Engineer: The target is an RNA-binding protein from an unclassified Chloroflexota bacterium, possibly just one domain of it. The site is mostly helical, bordered by loop and strand residues.

Target sequence: MRPLAEVLRGTLEALGITRDVARAGAVQAWPSVARACIGAEDAARTRALRVDGDTLIVAVPSPVLAQELRLRSEDLRAELFRLAPESSVRAVRFVPR

Starting minibinder: PPPTPEEYERFIEDVERRNERVIEESRRRDLSRAEQLERVARALEEAARENGNDMGGEVEFAVGRLRIAVAEARAREQ

Modelled complex:
């Protein structure tokens, strides 16, 4: 009996779209990454938009919050790697929203 | 309740059959990236619905990721 994840990986590889889904995994993981690093209340004010190249683009409404996140860049990258190791995301960029 | 091992195996086999059709169609018709992703997501959703099993977070998590990938692929079509 094979787990669903193994079956899906085989299909995605056959179609050549594994990277697209792995990068979407980083977007999907962001709420958990943010909660772990800056707490639930502040995390809820952010939203991951997409991955450009190797960078996760995150909308942040407050310059103060964006600066706090930048100061925690190492923690954010480590947590993102833990939750989405296949994404190949290496950086996070914050944009106004 | 969670599926029995036999129920889970049937679900996995159904997913495999549906995915084989997606792969075959993609080869035959040169489907776009967004269409490939959409069909994989749909195949998983339909298999879960038709097998009547409560797969819970495993299916929801996988479909969610695929749907994010679909949205991104479609945005790039512009």
């Amino acid at each position: 009996m094979r787990p669903l994840a193994e079956v899906l990986r085989g299909t995605l590889e056959a179609l050549g779209i594994t990277r697209d889904v792995a990068r979407a995994g980083a977007v999907q993981a962001w709420p958990s990454v943010a909660r772990a690093c800056i707490g639930a209340e502040d995390a809820a004010r952010t939203r991951a938009l997409r991955v450009d190249g190797d960078t996760l683009i995150v909308a942040v409404p407050s310059p103060v919050l964006a600066q706090e996140l930048r100061l925690r860049s190492e923690d954010l990258r480590a947590e993102l790697f833990r939750l989405a190791p296949e994404s190949s995301v290496r950086a996070v960029r914050f944009v106004p929203r | 309740p969670p599926p029995t091992p036999e129920e889970y195996e049937r679900f996995i086999e159904d997913v495999e059959r549906r995915n084989e059709r997606v792969i075959e169609e993609s080869r035959r018709r040169d489907l776009s990236r967004a269409e490939q992703l959409e069909r994989v997501a749909r195949a998983l959703e339909e298999a879960a619905r038709e097998n009547g099993n409560d797969m819970g977070g495993e299916v929801e998590f996988a479909v969610g990721r695929l749907r994010i990938a679909v949205a991104e692929a479609r945005a790039r079509e512009q």

How do they meet?

Analyst: The binder's three helices cover nonpolar target residues such as Leu4, Ile17 and Ala24, along with charged Arg2 and Asp20. Every structure and outcome here is computed, plausible but unconfirmed by measurement.

Engineer: Does the binder replacement Gln36Leu improve affinity?

Analyst: Yes, predicted affinity improves, and Leu36 is carried forward. On helix 2, glutamine rests against target Leu15 and Ile17. Leucine keeps only Ile17, but a nonpolar side chain probably suits that greasy patch better than an amide.

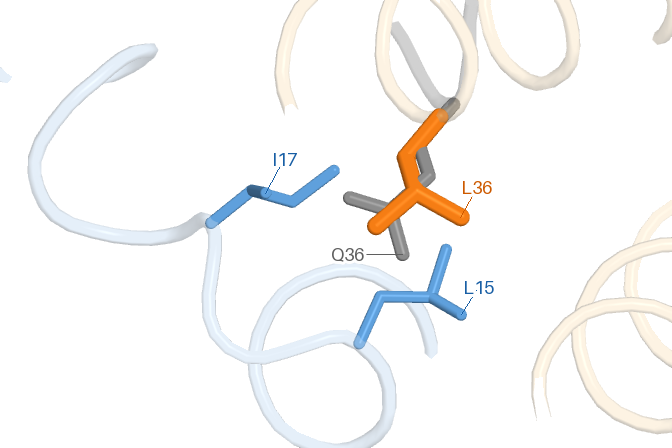
Gln36Leu, with the old side chain gray, the new one orange, and target Leu15 and Ile17 blue. Here and below, any dashes link polar atoms that lie close in one sampled model; a bond that most other predictions lack is treated as absent in the text.

Engineer: In which direction do Phe61Leu and Ala69Lys together push binding?

Analyst: Sharply downward, in the prediction. Both helix 3 positions lose their target partners, Gln28 and Val21 respectively. A long, charged lysine may fit poorly beside valine, though this step doesn't separate the replacements.

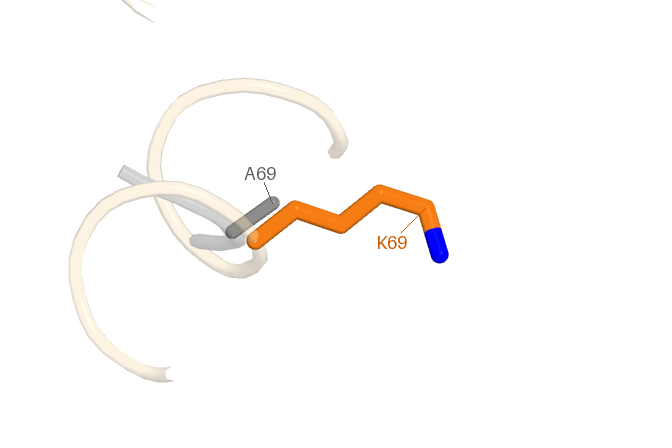
Ala69Lys, with the old binder laid onto the new pose.

Engineer: Should I prioritize Phe61Ser?

Analyst: No particular reason; modelled binding is about unchanged. Serine keeps the backbone hydrogen bond to target Gln28 and trades the ring's packing for another hydrogen bond, so the ring seems dispensable.

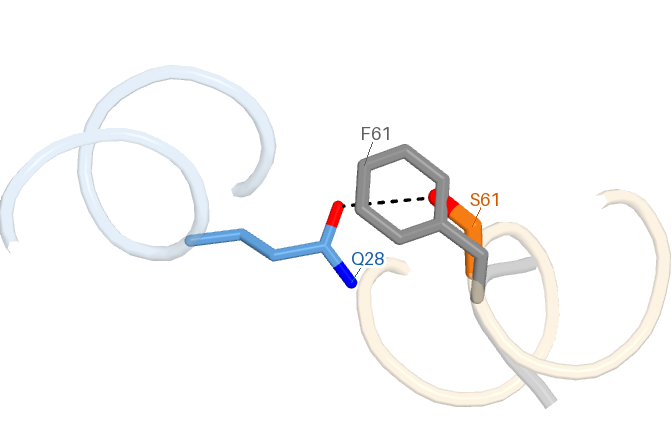
Phe61Ser beside target Gln28.

Engineer: Does Phe61Ser with Glu72Leu improve affinity?

Analyst: Yes, computed affinity improves, and both join the best design so far. Ser61 retains the backbone bond to target Gln28. On helix 3, Glu72 lies against target Arg50, while leucine also reaches target Ala24. Since serine alone is neutral, leucine's added nonpolar contact probably supplies the gain.

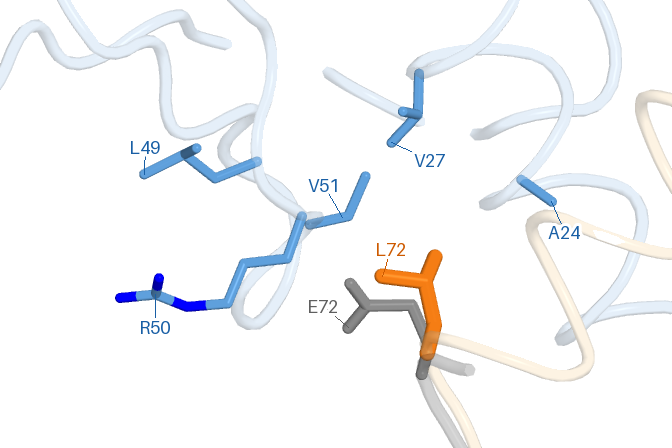
Glu72Leu among target Ala24, Val27, Leu49, Arg50 and Val51.

Engineer: Which way does Ile68Phe move binding?

Analyst: Steeply downward, as modelled. Both side chains reach from helix 3 to target Ala24, Val27 and Gln28, but with phenylalanine, binder Ser61 loses its backbone bond and binder Arg65 leaves Ala24. The larger ring may wedge the helix away.

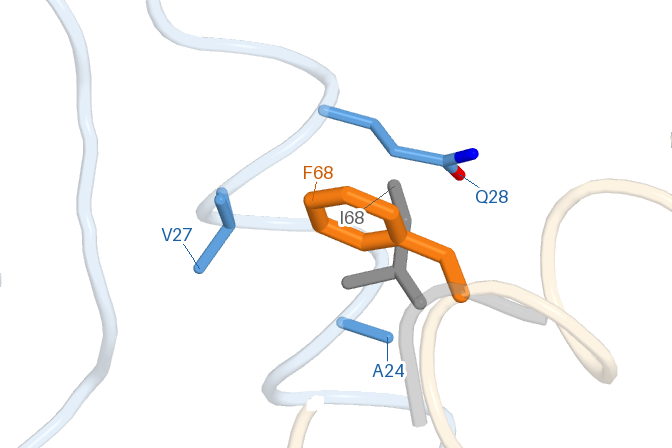
Ile68Phe against target Ala24, Val27 and Gln28.

Engineer: Should I prioritize Ile12Leu with Arg33Tyr?

Analyst: No, deprioritize it; predicted binding falls greatly. On helix 1, leucine adds target Arg2 and Val7 to the existing Leu4 contact. On helix 2, tyrosine lies against target Ile17 and Asp20, giving up arginine's salt bridge to Asp20 and hydrogen bond to the target's Gly16 backbone. That loss could explain it, but neither replacement is isolated.

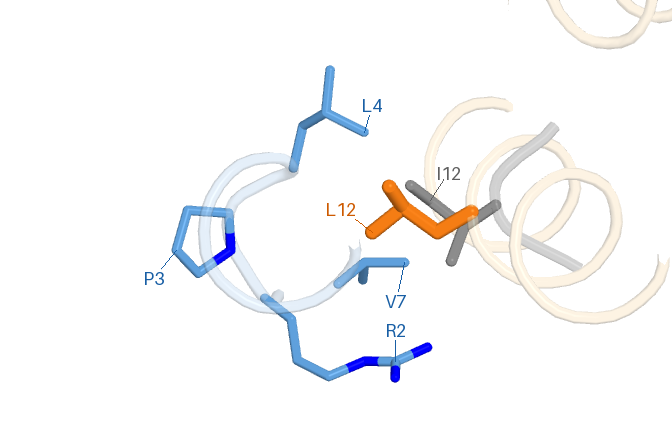
Ile12Leu near target Arg2, Pro3, Leu4 and Val7.

Engineer: Can you tell me whether Gly64Ser improves affinity?

Analyst: No, expected affinity is steady. This helix 3 position only grazes target Gln28 either way, and an extra hydrogen bond from binder Ser61 to Gln28 brings no evident benefit.

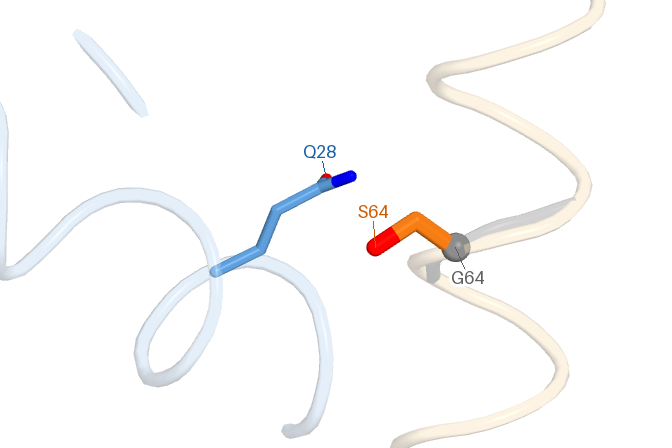
Gly64Ser near target Gln28.

Engineer: Where does Glu9Leu push binding?

Analyst: Nowhere; the prediction stays about level. Glutamate on helix 1 just brushes target Met1 and Arg2, and leucine finds no lasting partner, so little seems at stake.

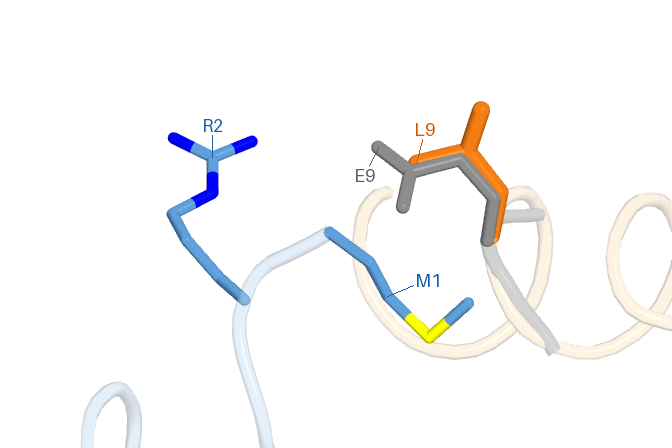
Glu9Leu near target Met1 and Arg2.

Engineer: Does Ser26Asn with Arg33Lys deserve priority?

Analyst: Not particularly; computed binding hardly changes. Asparagine on helix 1 settles against target Leu15, which serine only skims. Lysine loses the bond to target Gly16 but meets target Ile17 and preserves the Asp20 salt bridge, suggesting that positive charge is what matters there.

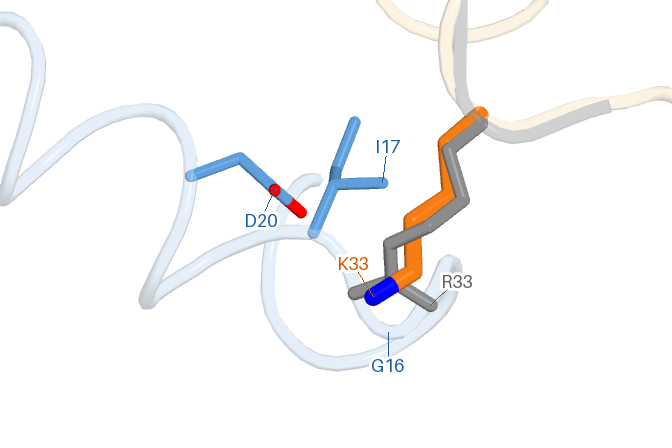
Arg33Lys beside target Gly16, Ile17 and Asp20.

Engineer: Do Val22Trp and Glu58Ser improve affinity?

Analyst: No, predicted affinity drops sharply. On helix 1, tryptophan scarcely reaches target Leu15, just like valine. On helix 3, serine largely gives up glutamate's packing against target Leu4. Either the lost cover or the added bulk could be responsible.

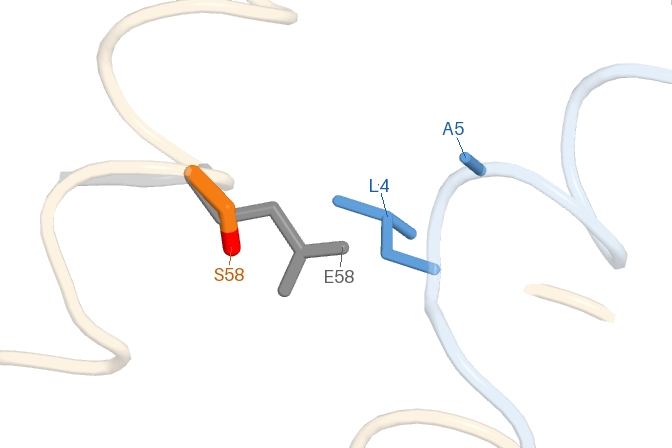
Glu58Ser near target Leu4 and Ala5.

Engineer: In which direction does Leu72Phe push binding?

Analyst: Downward, by prediction. The ring keeps target Arg50 and reaches target Val27 and Leu49, but leaves Ala24. Glutamate also lacks that contact, so leucine's advantage may be its fit against Ala24.

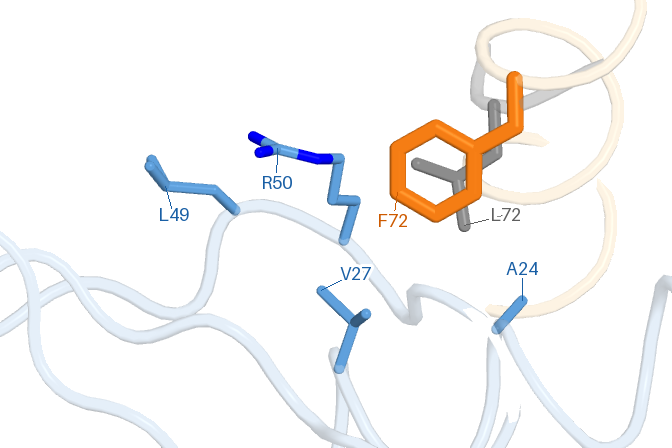
Leu72Phe among target Ala24, Val27, Leu49 and Arg50.

Engineer: Should I prioritize Ile12Phe?

Analyst: No, modelled binding falls. Phenylalanine keeps target Leu4 and adds Met1 and Val7, but binder Tyr8 loses its hydrogen bond to the Leu4 backbone. The ring may crowd its neighbor.

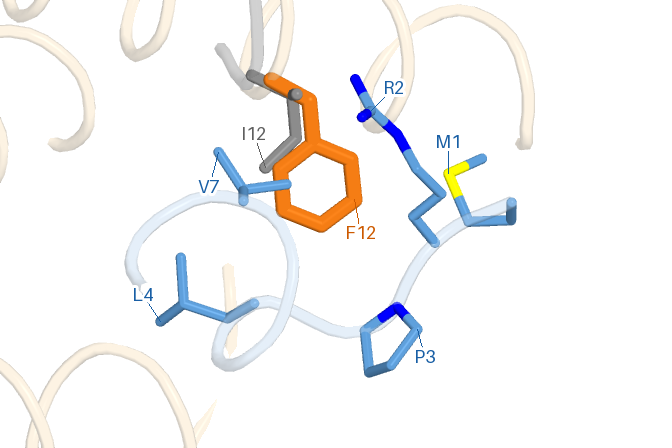
Ile12Phe near target Met1, Leu4 and Val7.

Engineer: Does Tyr8Trp improve affinity?

Analyst: No, computed affinity holds steady. On helix 1, tryptophan keeps target Met1, adds packing against target Leu4, and hydrogen-bonds to the backbone of target Arg2 instead of Leu4. It looks like an even exchange.

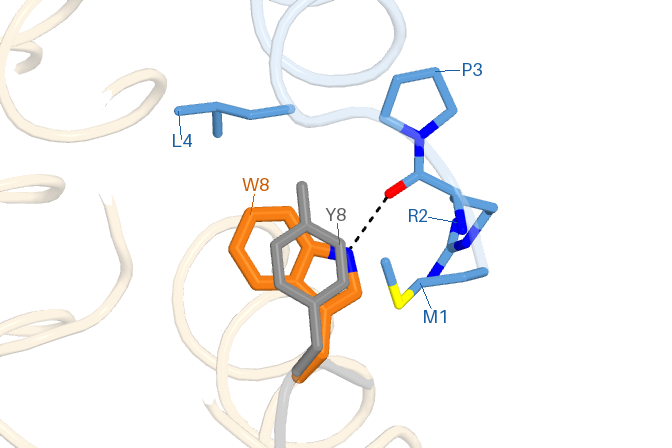
Tyr8Trp beside target Met1, Arg2, Pro3 and Leu4.

Engineer: Which way do Leu44Met and Ala69Leu send binding?

Analyst: Far downward, in the prediction. Beforehand, Leu44 on helix 2 touches target Leu4, and binder Ala69 touches target Val21. The variant cannot be placed reliably, so contacts can't explain the result. Crowding at position 69 is only a guess.

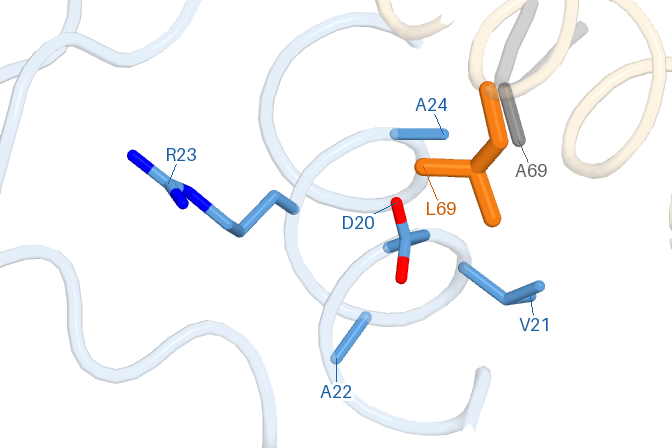
Ala69Leu laid onto the earlier design's pose, near target Asp20, Val21 and Ala24.

Engineer: Is Ile68Asp one to prioritize?

Analyst: No, expected binding falls steeply. Aspartate hydrogen-bonds to target Gln28 but abandons isoleucine's packing against target Ala24, Val27 and Gln28. Putting a charge on this largely nonpolar patch is probably costly.

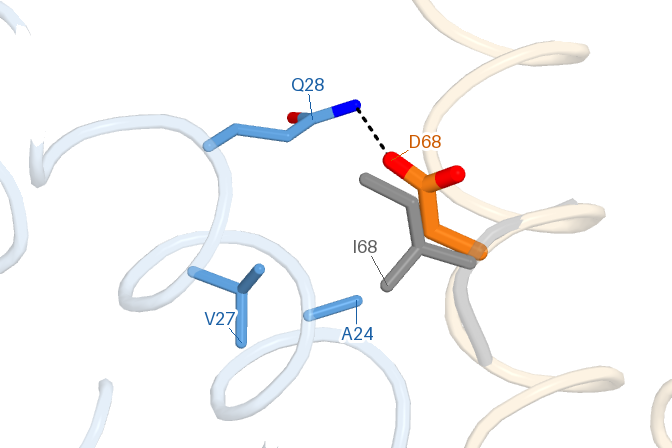
Ile68Asp beside target Ala24, Val27 and Gln28.

Engineer: Does Glu16Gln with Leu36Tyr improve affinity?

Analyst: No, predicted affinity drops heavily. On helix 1, glutamine loses the salt bridge to target Arg2 and the contact with target Val7. Tyrosine keeps target Ile17 and bonds to the target's Leu15 backbone, while binder Asn19 parts from target Thr11. Helix 1 may shift, through either replacement.

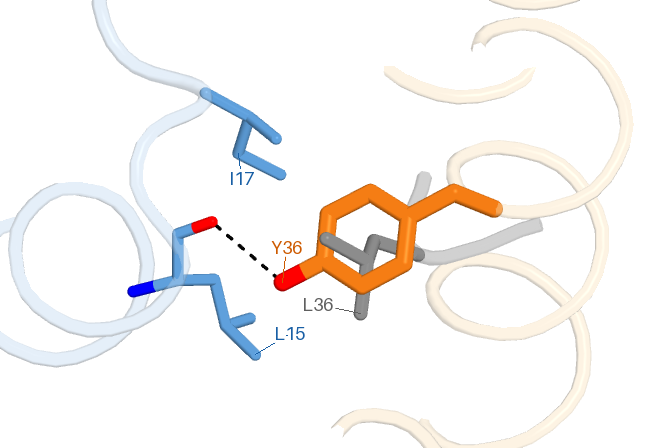
Leu36Tyr beside target Leu15 and Ile17.

Engineer: Which design comes out best overall?

Analyst: The one carrying Gln36Leu, Phe61Ser and Glu72Leu. It is predicted to bind far better than the start, with a confidently modelled interface.

Its sequence: PPPTPEEYERFIEDVERRNERVIEESRRRDLSRAELLERVARALEEAARENGNDMGGEVESAVGRLRIAVALARAREQ

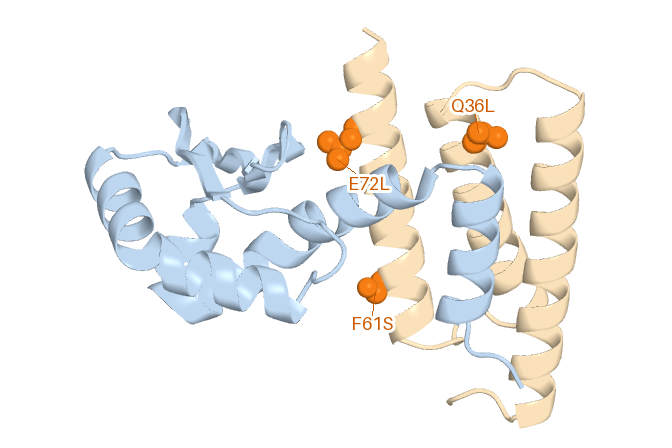
The final complex, with the target pale blue, the binder pale orange, and side chains that differ from the start as orange spheres.

Engineer: What does this target want from a binder?

Analyst: The predictions favor medium-sized aliphatic side chains on its nonpolar patches: binder Leu36 on target Ile17, Ile68 on target Ala24 and Val27, Leu72 on target Ala24 and Arg50, and Ile12 on target Leu4. They disfavor phenylalanine at binder positions 12, 68 and 72, even where it touches more residues, and aspartate at 68.

Less certainly, because the evidence comes from paired replacements, they favor a positive charge at binder position 33 facing target Asp20, Glu16 facing target Arg2, Glu58 against target Leu4, and little Ala69 against target Val21. Binder positions 8, 9, 26, 61 and 64 appear to tolerate some change.